Researcher: How does an antibody grip a site that mixes loop hydroxyls, charged side chains and greasy strand residues? The target is a restriction endonuclease type IV Mrr domain-containing protein.

Target sequence: MNRSLPESQEHQDLVSMMVRHFEKEGYTAINADIPGMTKPAIIYGTNRNHVPDLTAMKSSTFIILEAETSDTILDDHTTSQWSLFADAARKAGGEFHVVVPKGSRSVAEQRAANLGISIDTIWTPK

Starting Fv: VH: EVQLVESGGGLVQPGGSLRLSCAASGYDISIAPTNWVRQAPGKGLEWMGWIFGNADMDIYADSVKGRFTFSLDTSKSTAYLQMNSLRAEDTAVYYCARPERKNSLGYWGQGTLVTVSS VL: DIQMTQSPSSLSASVGDRVTITCKASQNINNYLAWYQQKPGKAPKALIYSASTLHSGVPYRFSGSGSGTDFTLTISSLQPEDFATYYCQQAYNNPLTFGQGTKVEIK

Structure prediction before any mutation:
């Protein structure tokens, strides 16, 4: 997770938005790294381990979702997280998703392309 | 490199119990859902449910809910299917399988036969 | 629950024939559909995922099409090794469900 400090409110709002959206769309096993919810399981990597912001199941499809604010999309920490989570989702037969603020979709798309990472869905607030 | 091997099938009387194993190699069993699928002799495929360690979740088809229980032993990279209150209609080859691409079950074990008969 | 209905339940065809198998979902499943081939005494083999994408190593004579509720598996030129039973499966919502199967026999 980006930050040696508490998560920004914007970051938490993005995660909370996705929790409610997934609940409305019938996703199950929704775990989220926000107050009042069960944290997602840690994902182990070769160099670093990371806890996703949100995991869920759509039917038998495992979803790993990461939230980024406009100021964190380009961080080295985000590179480590996205690389690990995209690989983990692929191995599970699942999907890697990202949620970013309105206006940040193209930056996230470009970052994923630069990293050679496949993101199955990029979400933005309406 | 991914392999799944079922074991534990056999002959059992109605009302009896049996535990099947699904040993996974080439990956940590917790990272992917382990699906259980059965096939009665001469019949089609029936999905029974799955267990997924990383989601801390298991799901059962209605036909087996309450009688069958999935579990994992991650230290042995093995999934288990506990079958209780067995009936003649539970006679089938039992497969374990996991996704390869999206929700498509690309890795299957060879199956283990369970025969429920007096 | 989403029911998957395949047709036909069986067919006989000659080597070289074009074979078409259909699968109908009881409700919209977008493209969350897989096709499997099963030979006697063997576990199923995945052929197609996401309705139309071939798994690696699957011959190009196999193709899948459709979205929503109506799906088709086509074998453009049937080969002797293609006699098998074919299943569709929806992967949209729990419980996951298979079609009842289509047995393809070679004359």

Modeller: Every structure and outcome here is predicted by computer, with nothing measured at the bench. Numbering runs sequentially along each chain. Binder residues are marked VH or VL; all others are the target's.

Researcher: What does the first round, VL p.Asn94Asp in CDR-L3, do?

Modeller: The asparagine only grazes Ser59. By the model, the mutant is far more likely to bind and becomes the template, our running best. Aspartate sits against Ser59 and hydrogen-bonds to it, probably because a carboxylate accepts a hydroxyl's hydrogen better than an amide does. Meanwhile, VH Lys102 loses its salt bridge to Glu95.

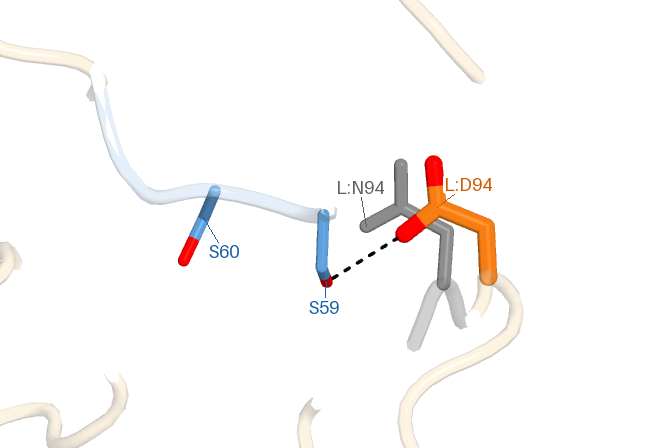
VL p.Asn94Asp beside Ser59 and Ser60, with the old side chain gray, the new orange and target residues blue. The close-ups each come from a single predicted structure, whose polar contacts are dashed; the description keeps to bonds found in a majority of the models.

Researcher: And VH p.Lys102Asn, in CDR-H3?

Modeller: The lysine forms a salt bridge with Asp120, lies against Glu95 and makes backbone hydrogen bonds to Thr61 and Gly93. Predicted binding becomes far less likely. Asparagine merely brushes Gly93, suggesting that lysine's reach and charge matter beside these acids.

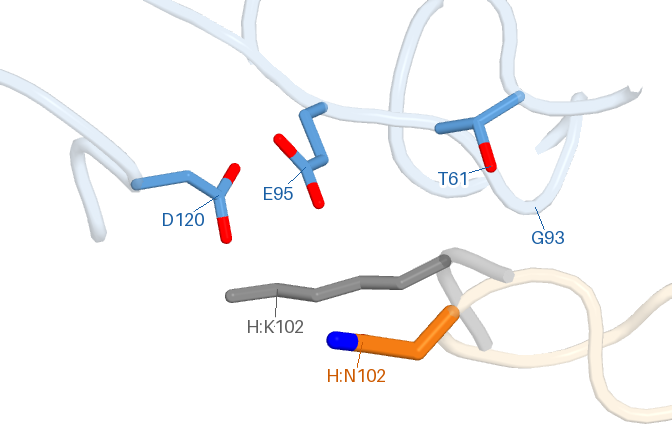
VH p.Lys102Asn with Thr61, Gly93, Glu95 and Asp120.

Researcher: What about VL p.Ala91Gly + p.Leu96Gln, in CDR-L3?

Modeller: The alanine skims Lys58 and Ser59, the leucine Ser59 and Ser60. The model finds this pair far more likely to bind, so both join the template. Glycine stays marginal, while glutamine hydrogen-bonds to both serines, and VH Pro33 and VH Asn35 also engage Ser60. An amide plausibly suits these hydroxyls better than leucine, though neither mutation is tested alone.

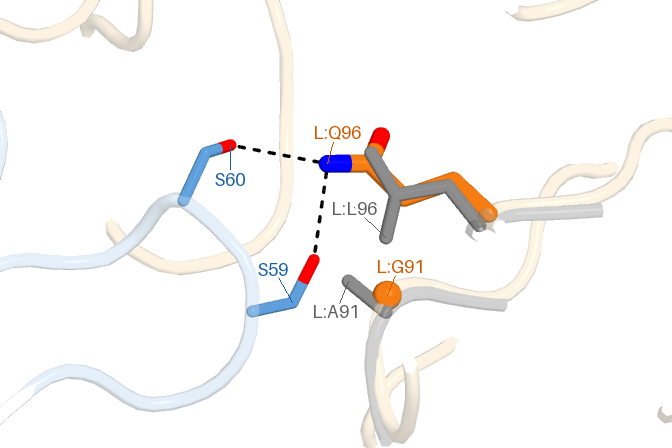
VL p.Ala91Gly + p.Leu96Gln beside Ser59 and Ser60.

Researcher: How does VH p.Glu100His + VL p.Asp94Thr fare?

Modeller: The CDR-H3 glutamate hardly reaches Gly93; the aspartate bonds to Ser59. This variant is far less likely to bind, by the model, and cannot be placed reliably. Losing the carboxylate beside Ser59 may contribute, but there are no dependable contacts to judge from.

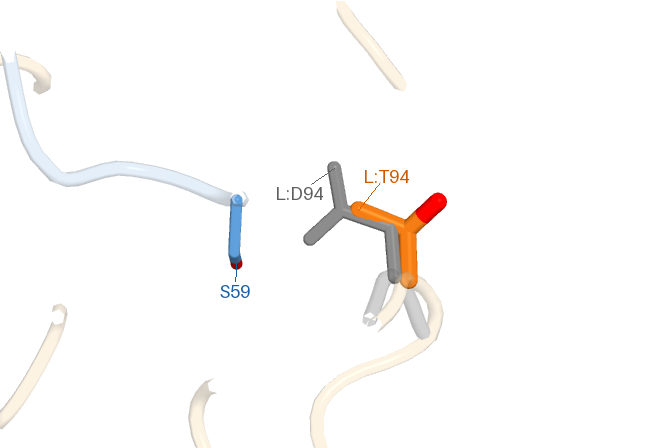
VL p.Asp94Thr near Ser59, overlaid on the template's pose.

Researcher: And VH p.Glu100Tyr alone?

Modeller: Again, the glutamate has only faint contact with Gly93. Binding is computed to be far less likely. Tyrosine skims Gly93 and Gly94, while VH Pro99 leaves Gly93 and VH Lys102 loses its backbone bonds. The ring may rearrange CDR-H3, at a cost that new salt bridges nearby do not repay.

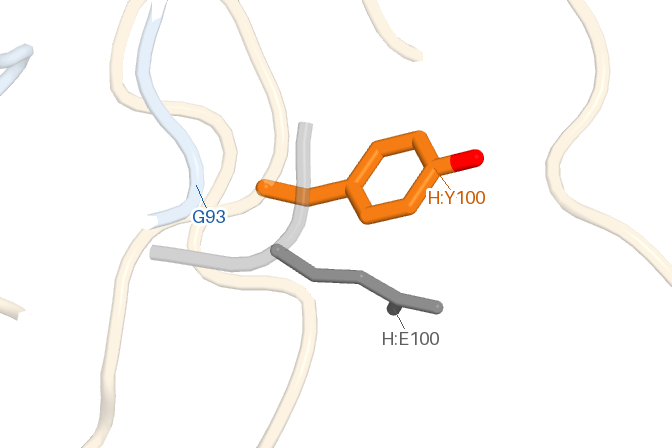
VH p.Glu100Tyr beside Gly93.

Researcher: What comes of VH p.Pro99Phe + VL p.Gln96Tyr?

Modeller: The CDR-H3 proline rests on Gly93, and the glutamine bonds to Ser59 and Ser60. The model rates binding far less likely and settles on no trustworthy arrangement. Crowding by the rings is only a guess.

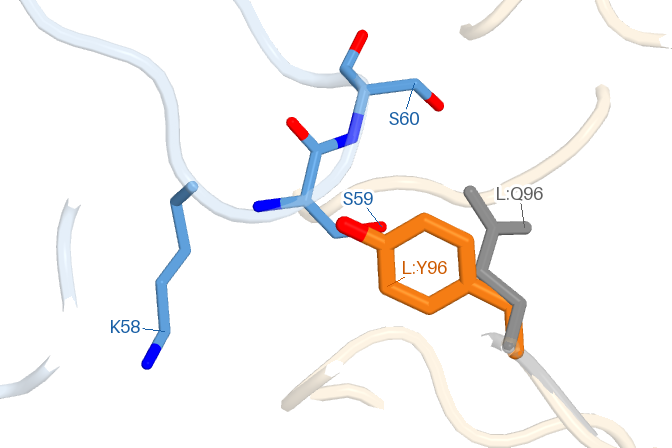
VL p.Gln96Tyr near Lys58, Ser59 and Ser60, overlaid on the template's pose.

Researcher: And VH p.Asn54Leu + p.Ala55Leu, in CDR-H2?

Modeller: The asparagine just reaches Ala41, and the alanine target Met57. This design is more likely to bind, by the model, and becomes the template. Both leucines settle against Phe62, with VH Leu55 also covering target Met57. Together they probably bury more of this hydrophobic patch.

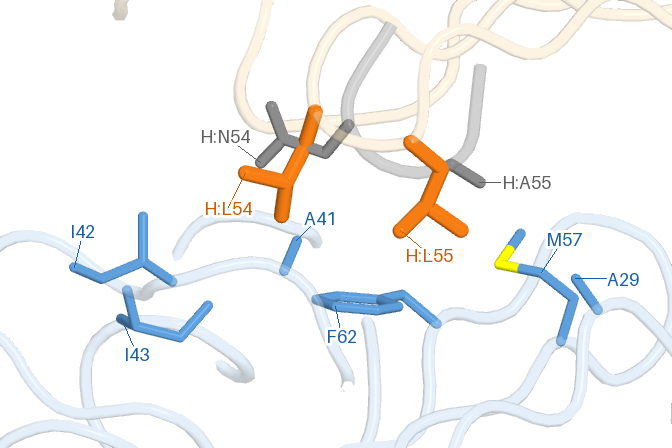
VH p.Asn54Leu + p.Ala55Leu with target Ala41, Met57 and Phe62.

Researcher: What about VH p.Lys102Arg + p.Leu105Gln, in CDR-H3?

Modeller: The lysine engages Thr61, Glu95 and Asp120; the leucine grazes Ser60. The prediction makes binding less likely. Arginine pairs with Glu95 instead of Asp120, and glutamine stays peripheral. Where the charge lands may matter, although either mutation could be responsible.

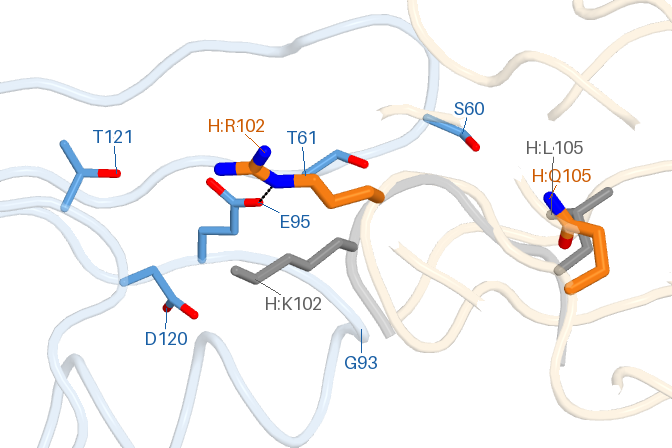
VH p.Lys102Arg + p.Leu105Gln with Ser60, Thr61, Glu95 and Asp120.

Researcher: How about VH p.Pro33Lys + p.Leu55Met?

Modeller: The CDR-H1 proline leans on Ser60, the leucine on target Met57 and Phe62. By the model, the pair is far less likely to bind. Lysine reaches Ala92 and the Ser60 backbone, and methionine keeps only Phe62. The binder shifts and VH Asn35 loses its Ser60 bond, perhaps because lysine needs more room.

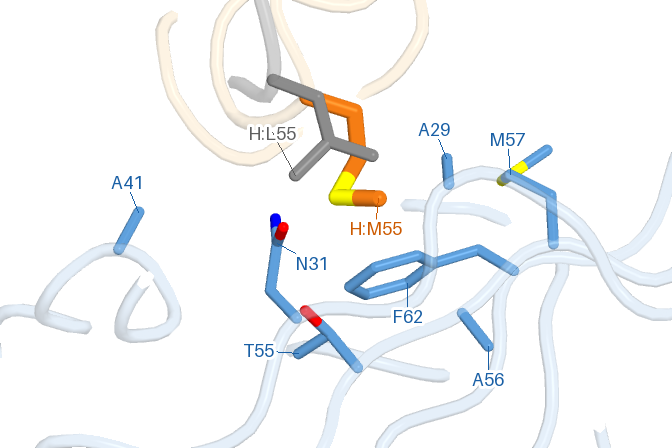
VH p.Leu55Met beside target Met57 and Phe62.

Researcher: And VH p.Leu55Met + VL p.Tyr92Phe?

Modeller: The leucine covers that same patch; the CDR-L3 tyrosine lies against Lys58 and bonds to it through its own backbone. Modelled binding is about as likely as before, so the template stays. Methionine contacts target Thr55, Met57 and Phe62, and phenylalanine preserves the Lys58 interactions. The hydroxyl looks dispensable, and VH Lys33 becomes the likelier culprit in the previous round.

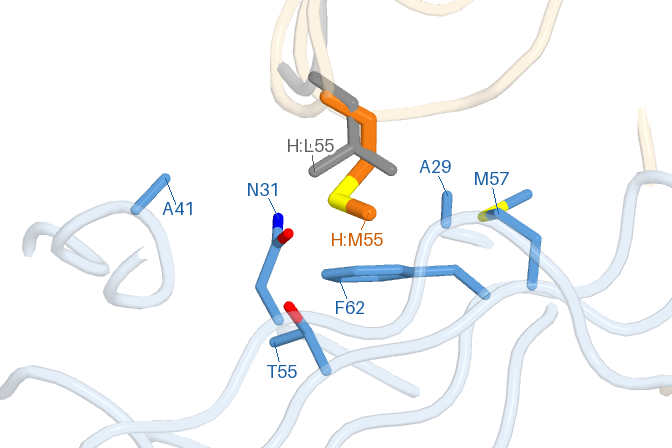
VH p.Leu55Met with target Thr55, Met57 and Phe62.

Researcher: What does VH p.Trp50Lys + p.Lys102Tyr do?

Modeller: The CDR-H2 tryptophan spans target Met57, Ser59 and Ser60; the original lysine pairs with Asp120. The result is far less likely to bind, by the model. The pose moves, VH Lys50 scarcely meets Ser60, and tyrosine contacts Gly93 and Glu95 and hydrogen-bonds to Asp120. Losing the broad indole surface, the salt bridge or both could explain it.

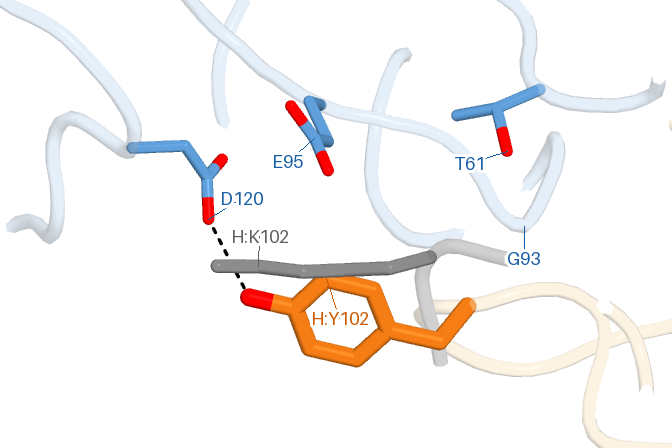
VH p.Lys102Tyr with Thr61, Gly93, Glu95 and Asp120.

Researcher: And VH p.Ala32Trp + p.Arg98His?

Modeller: The CDR-H1 alanine sits against Ala92, and the CDR-H3 arginine hydrogen-bonds to the Lys91 backbone. Binding is predicted to be less likely. Tryptophan bonds to the Ala92 backbone and covers Gly93, but histidine finds no lasting partner and VH Lys102 loses Thr61 and Glu95. Those losses may outweigh the added contact.

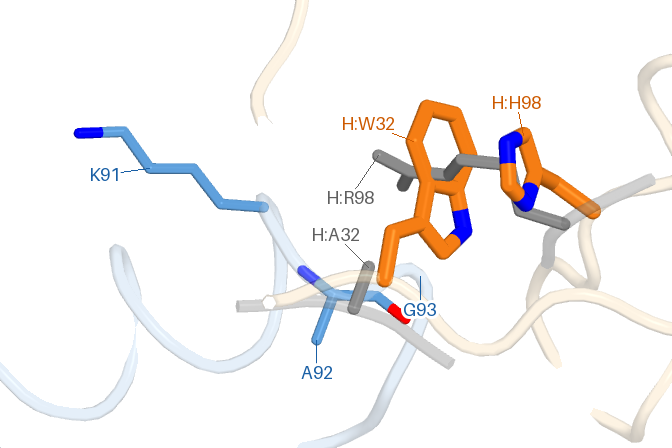
VH p.Ala32Trp + p.Arg98His with Lys91, Ala92 and Gly93.

Researcher: What of VH p.Ile31Phe + p.Leu105Ser?

Modeller: The CDR-H1 isoleucine rests against Lys91, while the leucine brushes Ser60. The model judges this variant less likely to bind. Phenylalanine only skims Ala92, and serine makes no consistent contact. Lost packing against Lys91 is a plausible cause, though the mutations cannot be separated.

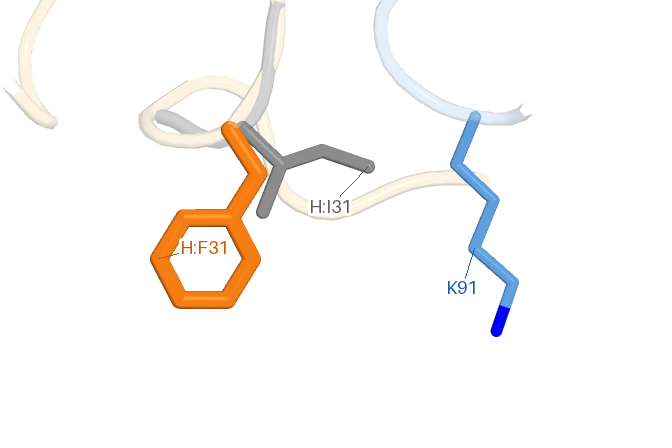
VH p.Ile31Phe beside Lys91.

Researcher: And VL p.Asn93Ser, in CDR-L3?

Modeller: The asparagine lightly touches Gly26, Lys58 and Ser59. By the model, binding is about equally likely, and the template stands. Serine just grazes Ser59, so neither side chain seems to contribute much.

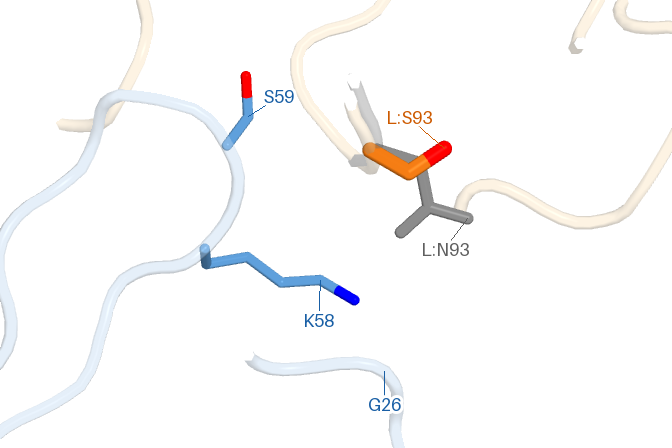
VL p.Asn93Ser with Gly26, Lys58 and Ser59.

Researcher: Which design comes out best?

Modeller: The one carrying VH p.Asn54Leu + p.Ala55Leu and VL p.Ala91Gly + p.Asn94Asp + p.Leu96Gln. Its interface is confidently predicted, and by the model it is far more likely to bind than the starting Fv.

Final design: VH: EVQLVESGGGLVQPGGSLRLSCAASGYDISIAPTNWVRQAPGKGLEWMGWIFGLLDMDIYADSVKGRFTFSLDTSKSTAYLQMNSLRAEDTAVYYCARPERKNSLGYWGQGTLVTVSS VL: DIQMTQSPSSLSASVGDRVTITCKASQNINNYLAWYQQKPGKAPKALIYSASTLHSGVPYRFSGSGSGTDFTLTISSLQPEDFATYYCQQGYNDPQTFGQGTKVEIK

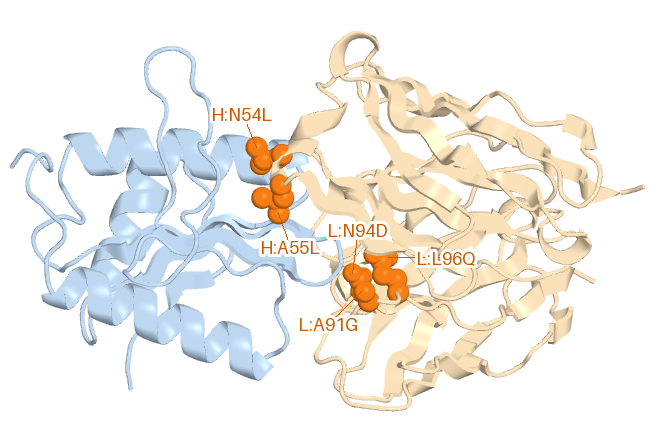
The final complex, with the target pale blue, the binder pale orange and mutated side chains as orange spheres.

Researcher: So what does this target want from a binder?

Modeller: The predictions favor hydrogen-bonding side chains at Ser59 and Ser60, supplied by VL Asp94, VL Gln96 and VH Asn35. They favor hydrophobic cover over target Met57 and Phe62, from VH Trp50, VH Phe52, VH Leu54 and VH Leu55, and a long cation, VH Lys102, reaching Asp120. VH Ile31 and VH Arg98 hold Lys91, while either tyrosine or phenylalanine at VL position 92 serves Lys58.

They argue against a short, neutral residue at VH position 102 and a ring at VH position 100. More tentatively, since the evidence comes from paired mutations, they disfavor adding bulk at VH Pro33, VH Pro99 or VL Gln96, and trading VH Trp50 for a charged side chain.